The target is a DUF7668 domain-containing protein.

Target sequence: MLIALDQTVAEKIESAIRSIENELVNENYEKVVALTKDSRLTAKDVETALKNYSGKVTVAPGRVFDILEAIEISNFNPKAWAIDYDLWIDGKRSDLTLSLTVSFVGDETISSINNLHIL

Starting nanobody, numbered sequentially along the chain: QVQLVESGGGSAQPGGSLRLSCAVSGSIFGIYAAGWFRQAPGKQRELVARIYSRGDRTNYADSVKGRFTISRDNGWNTVYLQSNSLKPEDSAVYYCNVEGLVSPGTLADDYWGQGTQVTVSS

Here is the predicted structure of the unmutated complex.
């Protein structure tokens, strides 16, 4: 749960998600991938997933972060969290889900797109 | 068609309790959240309580925390609001809301009941 994390960690995760979301809103798919590291999807994969789903991505209301789940990935790497973030389309919640891994190296927040799919 | 029907409203004394129920029927594929909202005369409709399907997380208005409890049955066929320690300022029409999908690959929509009156004597 995002609200169960340290507040600084939660704010960094939210900021990372909002950065990706804003580029999706602007249909800047190359920038979406550029904001991430080692993502499993190309810009074309992201574009294709969105074109197959009717409507346009819009900014989700802030309350979505009150209940967003961040699941810690147990491992030997820098601590990382798996997140399923439902995109909002035409002002409504969708079942098109952005699956992310977010980790921290020093002060740097690193995001990776695992998938963009109907969940 | 998705339909929501509230029941359990009525009159109460200060300090009393009411249990509101919302029957959810019709074709709904998946529910993201259900909630209770209320609207007093001359005021805007406000969130009272919401329960989310992911993790069964709940959110409450500050004015009802510790007094009201939202819950649901396993199939989301009924959503409840247990309203304890009622105050005159709790008097309002209470509306059930469900946010959900009717089929995969569609957008969620909000469904609303007709409302049930709660009146707490002053």
């Amino acid at each position: 749960m995002l609200i169960a994390l340290d507040q600084t960690v939660a704010e960094k995760i939210e900021s990372a998600i909002r950065s990706i979301e804003n580029e999706l809103v602007n249909e800047n798919y190359e920038k979406v991938v550029a904001l991430t590291k080692d993502s499993r999807l190309t810009a074309k994969d992201v574009e294709t997933a969105l074109k197959n789903y009717s409507g346009k991505v819009t900014v989700a209301p802030g309350r979505v972060f009150d209940i967003l789940e961040a699941i810690e990935i147990s491992n030997f790497n820098p601590k990382a969290w798996a997140i399923d973030y439902d995109l909002w389309i035409d002002g409504k919640r969708s079942d098109l889900t952005l699956s992310l891994t977010v980790s921290f190296v020093g002060d740097e927040t690193i995001s990776s797109i695992n998938n963009l799919h109907i969940l | 068609q998705v339909q929501l029907v509230e029941s359990g409203g009525g009159s109460a004394q200060p300090g009393g309790s009411l249990r509101l129920s919302c029957a959810v029927s019709g074709s709904i594929f998946g529910i993201y959240a259900a909630g209770w909202f209320r609207q007093a005369p001359g005021k805007q409709r406000e969130l009272v309580a919401r329960i989310y399907s992911r993790g069964d997380r709940t959110n409450y208005a500050d004015s009802v925390k510790g007094r009201f409890t939202i819950s649901r049955d396993n199939g989301w066929n009924t959503v409840y609001l247990q309203s304890n320690s009622l105050k005159p300022e709790d008097s309002a029409v209470y509306y059930c809301n469900v946010e959900g999908l009717v089929s995969p690959g569609t957008l969620a929509d909000d469904y609303w009941g007709q409302g049930t009156q709660v009146t707490v004597s002053s």

Every judgment of binding here rests on a predicted complex, so structures and outcomes alike were computed rather than measured.

## Variant 1: A33S and L101N

When introduced into the starting nanobody, A33S and L101N improved predicted binding. Position 33, in CDR1, made no lasting contact with the target as either alanine or serine. In CDR3, Leu101 had rested against the target's Asp95, and Asn101 formed a hydrogen bond to it instead. An amide is a more natural partner for a carboxylate than a hydrocarbon is, which may explain the gain, although the mutations were not tested separately. Both were kept, and this variant became the parent for the next.

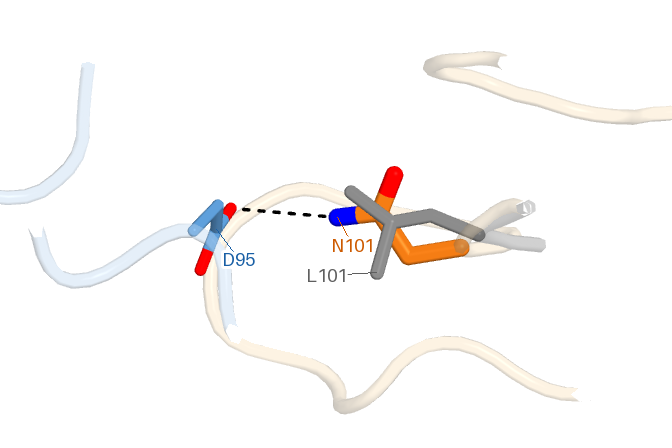
L101N beside the target's Asp95, with the old side chain in gray, the new one in orange and the target residue in blue. The close-ups each come from a single predicted structure, whose polar contacts are dashed; the discussion ignores those that don't recur across predictions.

## Variant 2: E99H and S103V

With E99H and S103V, predicted binding went down sharply. In the parent's CDR3, Glu99 had grazed the target's Trp88 and Arg93, and Ser103 had grazed its Asp95. The variant could not be placed reliably on the target. Removing a negative charge near an arginine, or a hydroxyl near an aspartate, could have been responsible. Neither mutation was kept.

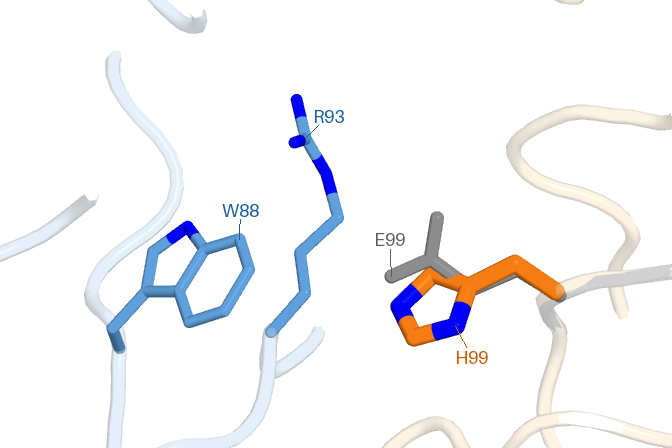
E99H, superimposed on the parent's pose, with the target's Trp88 and Arg93.

## Variant 3: G30K

Under G30K, modelled affinity for the target rose. Gly30, in CDR1, had no persistent partner, whereas Lys30 made a hydrogen bond to the backbone of the target's Leu119. The long, flexible lysine probably helped by carrying a donor to a site that glycine could not reach. This variant became the parent.

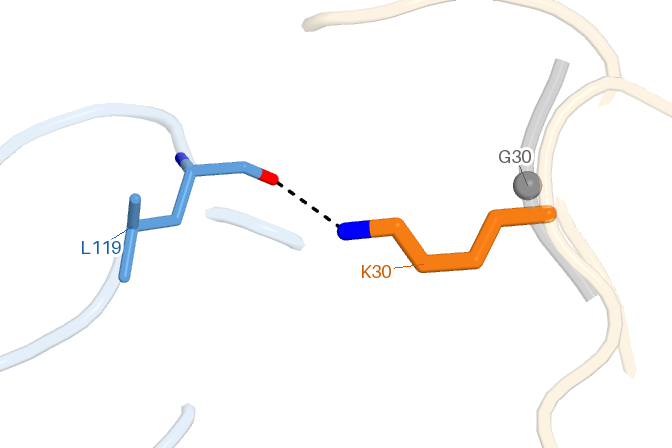
G30K with the target's Leu119.

## Variant 4: L107F and D110N

The variant carrying L107F and D110N was set against the parent, and its predicted binding was far inferior. Leu107, in CDR3, had nestled against the target's Ile89, Lys92 and Ser94, while the binder's Asp110 had no regular contact. No dependable binding mode emerged for the variant. A rigid phenyl ring may fit poorly where a branched leucine sat, though the lost charge at 110 could also have mattered. The parent was retained.

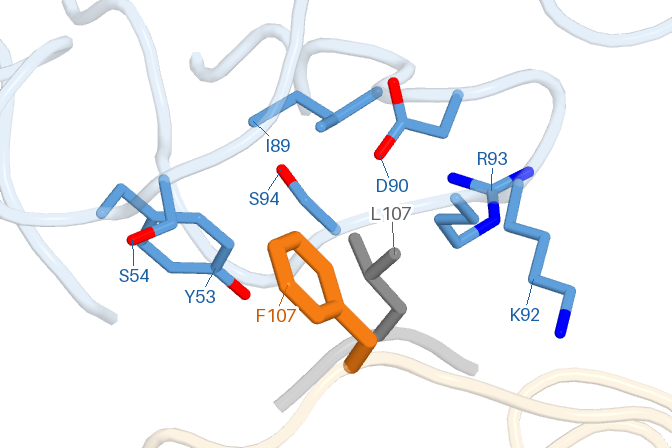
L107F, overlaid on the parent's pose, among target residues including Ile89, Lys92 and Ser94.

## Variant 5: Y32Q and L107P

For Y32Q with L107P, the computed outcome was strongly negative for binding. Tyr32, in CDR1, had lain against the target's Arg93, a common pairing of an aromatic ring with arginine. Glutamine lacks that ring, and proline at 107 both shortens the side chain and constrains the CDR3 backbone. Either change might explain why the modelled complex was no longer well defined. Both were discarded.

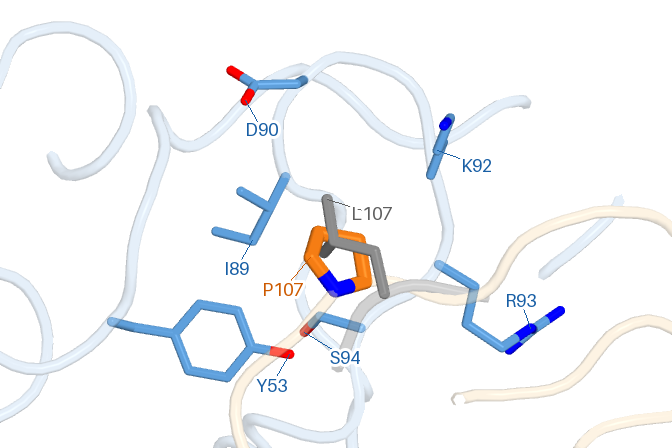
L107P with nearby target residues, including Ile89, Lys92, Arg93 and Ser94.

## Variant 6: F29S and A108V

Introduced together, F29S and A108V strengthened predicted binding. Position 29, in CDR1, had no stable contact before or after. In CDR3, Val108 preserved alanine's backbone-to-backbone hydrogen bond with the target's Arg93 and its packing against that residue. Elsewhere, a salt bridge from the binder's Glu99 to the same arginine was lost. These contacts do not explain the gain, although valine might pack more fully or stiffen the loop. Both mutations passed into the parent.

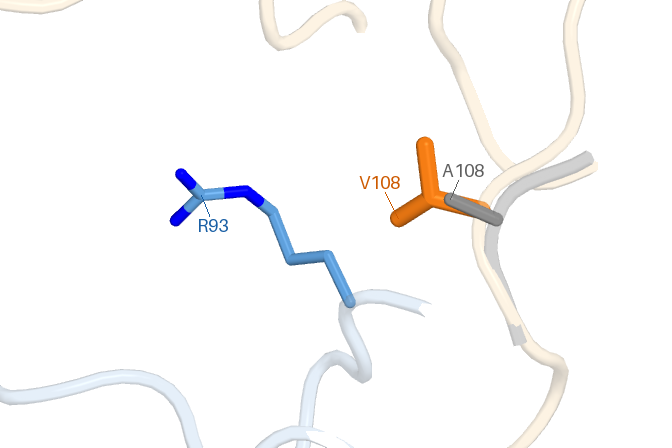
A108V with the target's Arg93.

## Variant 7: K30G and V108A

With the reversions K30G and V108A, expected binding fell steeply. They removed the lysine that had reached the target's Leu119 and trimmed the side chain lying against its Arg93, and the nanobody found no clear placement. Variant 1 had adopted a defined pose with Gly30 and Ala108, and differed from this one only in having Phe29. Ser29 therefore seemed to offer no advantage alone, and may have depended on Lys30, Val108 or both. The reversions were dropped.

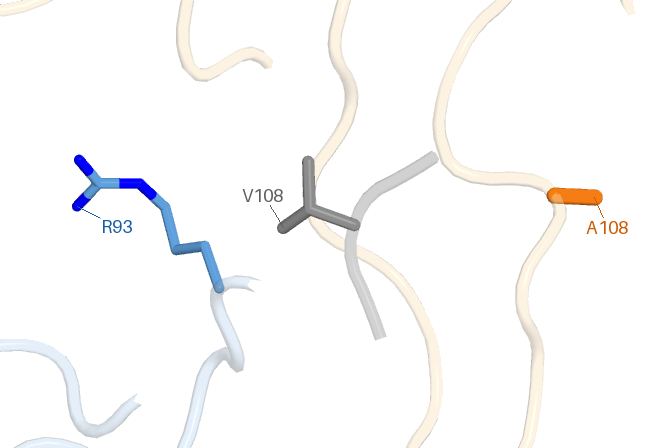
V108A, superimposed on the parent's pose, beside the target's Arg93.

## Variant 8: L107Y and V108A

Under L107Y and V108A, predicted affinity dropped greatly. These CDR3 neighbors had together covered the target's Ile89 and its stretch from Lys92 to Ser94, but the variant's position was too uncertain for its contacts to be read. The result was consistent with an aromatic ring being unwelcome at 107, although the smaller side chain at 108 could have contributed. The parent stayed unchanged.

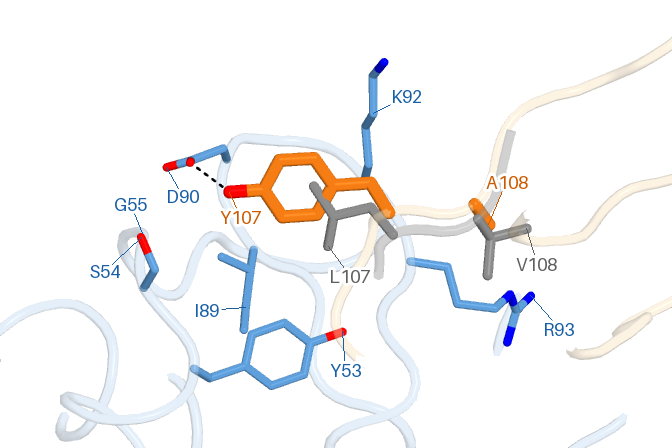
L107Y and V108A with target residues including Tyr53, Ile89, Lys92 and Arg93.

## Variant 9: R54Y and R57I

Compared with the parent, the variant bearing R54Y and R57I was about equal in predicted binding. In CDR2, Arg54 had formed a salt bridge with the target's Asp86 and a hydrogen bond to the backbone of its Asp84. Tyr54 leaned instead on the target's Met1 and Glu69, while Ile57 lay against that methionine as Arg57 had. New packing may have offset the lost polar interactions. With no clear gain, the parent was retained.

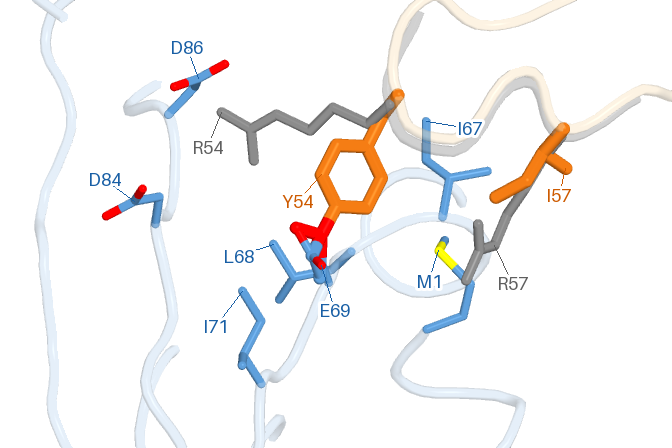
R54Y and R57I with target residues including Met1, Glu69, Asp84 and Asp86.

## Variant 10: S103T and T106W

The computed effect of S103T with T106W was a large loss of binding. In CDR3, Thr103 brushed the target's Asp95 much as serine had. The backbone of Thr106 had made a hydrogen bond to the target's Tyr53, but Trp106 lost it and only skimmed the target's Tyr53 and Asp95. The bulky indole plausibly displaced the loop, though a cost from S103T could not be excluded. Neither was carried forward.

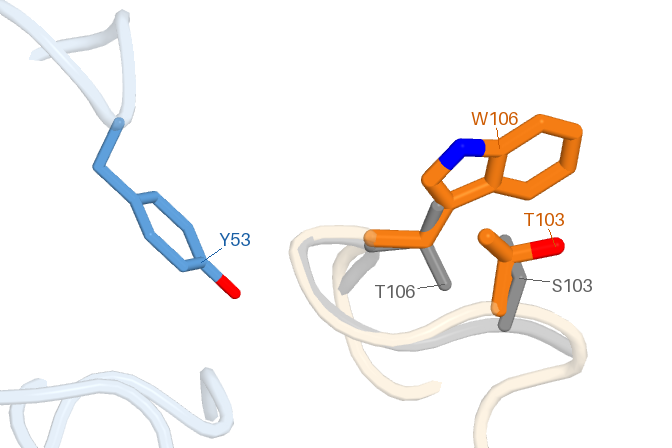
T106W and S103T with the target's Tyr53.

## Variant 11: Y32L and P104W

When placed in the parent, Y32L and P104W severely impaired predicted binding. No trustworthy arrangement of the complex was obtained. Leucine removed the ring that had rested on the target's Arg93, while tryptophan replaced a CDR3 proline in slight contact with the target's Asp95 and Ile118. Proline can shape a loop while touching little, so either mutation might have done the damage. Both were rejected.

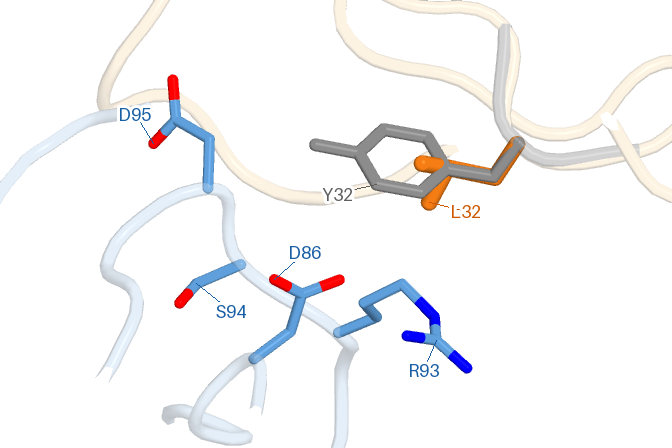
Y32L, overlaid on the parent's pose, with the target's Asp86, Arg93, Ser94 and Asp95.

## Variant 12: D56G and R57P

With D56G and R57P, predicted binding went up. In CDR2, Asp56 had made no sustained contact, and Gly56 just reached the target's Met1. Arg57 had packed against that methionine, whereas Pro57 only grazed the target's Asp66. The binder's Arg54 also came near the target's Arg93, a potentially repulsive pairing. The contacts thus gave no evident reason for the improvement, but glycine and proline often favor turns and may have suited this loop's shape. Both joined the parent.

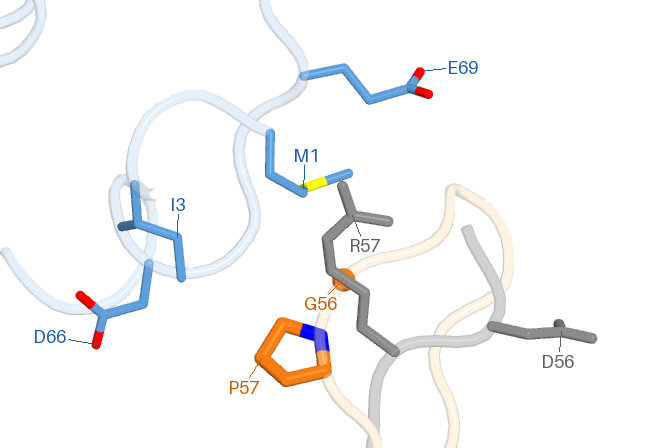
R57P and D56G with the target's Met1, Ile3, Asp66 and Glu69.

## Variant 13: G105F and L107F

Under G105F and L107F, modelled affinity declined drastically. The backbone of Gly105, in CDR3, had been hydrogen-bonded to the target's Asp95, and Leu107 had fitted against the target's Ile89, Lys92 and Ser94. With phenylalanine at both positions, the nanobody had no convincing orientation on the target. Crowding or the loss of glycine's backbone freedom could account for this. The parent was kept.

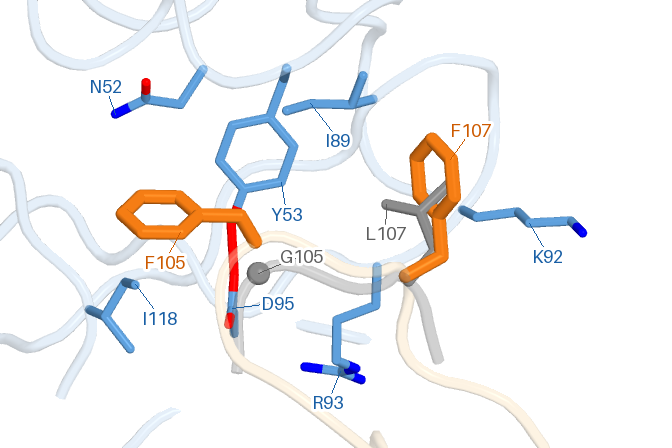
L107F and G105F with target residues including Tyr53, Ile89, Lys92 and Asp95.

## Variant 14: G55K and G105Q

Set against the parent, the variant with G55K and G105Q was predicted to bind far more weakly. In CDR2, Gly55 had lightly touched the target's Met1, and Lys55 added glancing contacts with its Ile67 and Glu69. Gln105 retained the backbone hydrogen bond to the target's Asp95, gained a bond to the backbone of its Asn52, and packed against its Tyr53 and Ile118. These added contacts do not explain the loss. Glycine adopts backbone angles that other residues find costly, so either loop may have been strained. Neither mutation was kept.

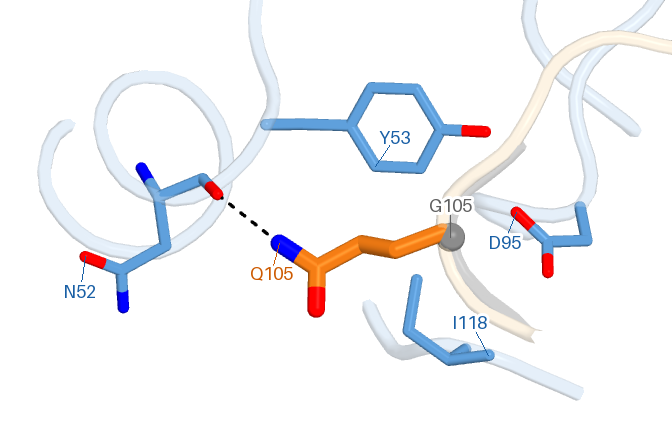
G105Q with the target's Asn52, Tyr53, Asp95 and Ile118.

## Variant 15: N101K

For N101K, the computed outcome was strongly unfavorable to binding. Asn101 had made a hydrogen bond to the target's Asp95, and although lysine offered a complementary charge, the variant had no reliable pose. Since leucine had also supported a defined complex, the site probably needed a compact side chain more than a positive one. Asn101 was retained.

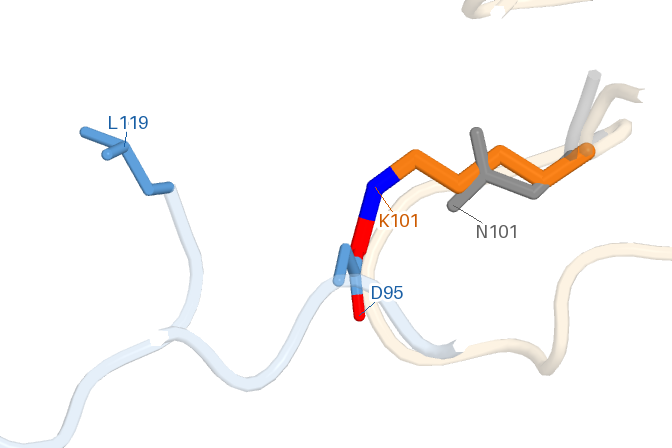
N101K with the target's Asp95 and Leu119.

## The resulting design

The best design was variant 12, which carried F29S, G30K, A33S, D56G, R57P, L101N and A108V. It had a well-defined modelled interface and was predicted to bind far better than the starting nanobody.

Final sequence: QVQLVESGGGSAQPGGSLRLSCAVSGSISKIYSAGWFRQAPGKQRELVARIYSRGGPTNYADSVKGRFTISRDNGWNTVYLQSNSLKPEDSAVYYCNVEGNVSPGTLVDDYWGQGTQVTVSS

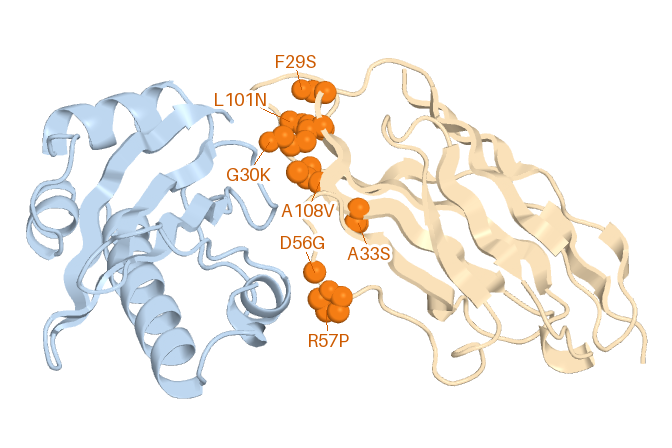
The final complex, with the target in pale blue, the binder in pale orange and the side chains that differ from the start as orange spheres.

The predictions favored a CDR3 fitted closely to the target's stretch from Lys92 to Asp95. This meant a compact hydrogen-bonding residue at 101 for the target's Asp95, leucine at 107 against its Ile89, Lys92 and Ser94, a small aliphatic residue at 108 on its Arg93, and Asp109 in a salt bridge with its Lys92. Backbone hydrogen bonds from the binder's Gly105, Thr106 and Val108 completed the fit.

In CDR1, the favored arrangement had Lys30 reaching the backbone of the target's Leu119 and the Tyr32 ring on its Arg93. In CDR2, Tyr52 lay against the target's Ile67 and Arg54 paired with its Asp86, though positions 54, 56 and 57 tolerated change.

The predictions argued against lysine at binder position 101. On the less direct evidence of paired mutations, they also disfavored aromatic residues or proline at 107, tryptophan at 104 or 106, and replacement of the binder's Tyr32, Gly55, Glu99, Ser103 or Gly105.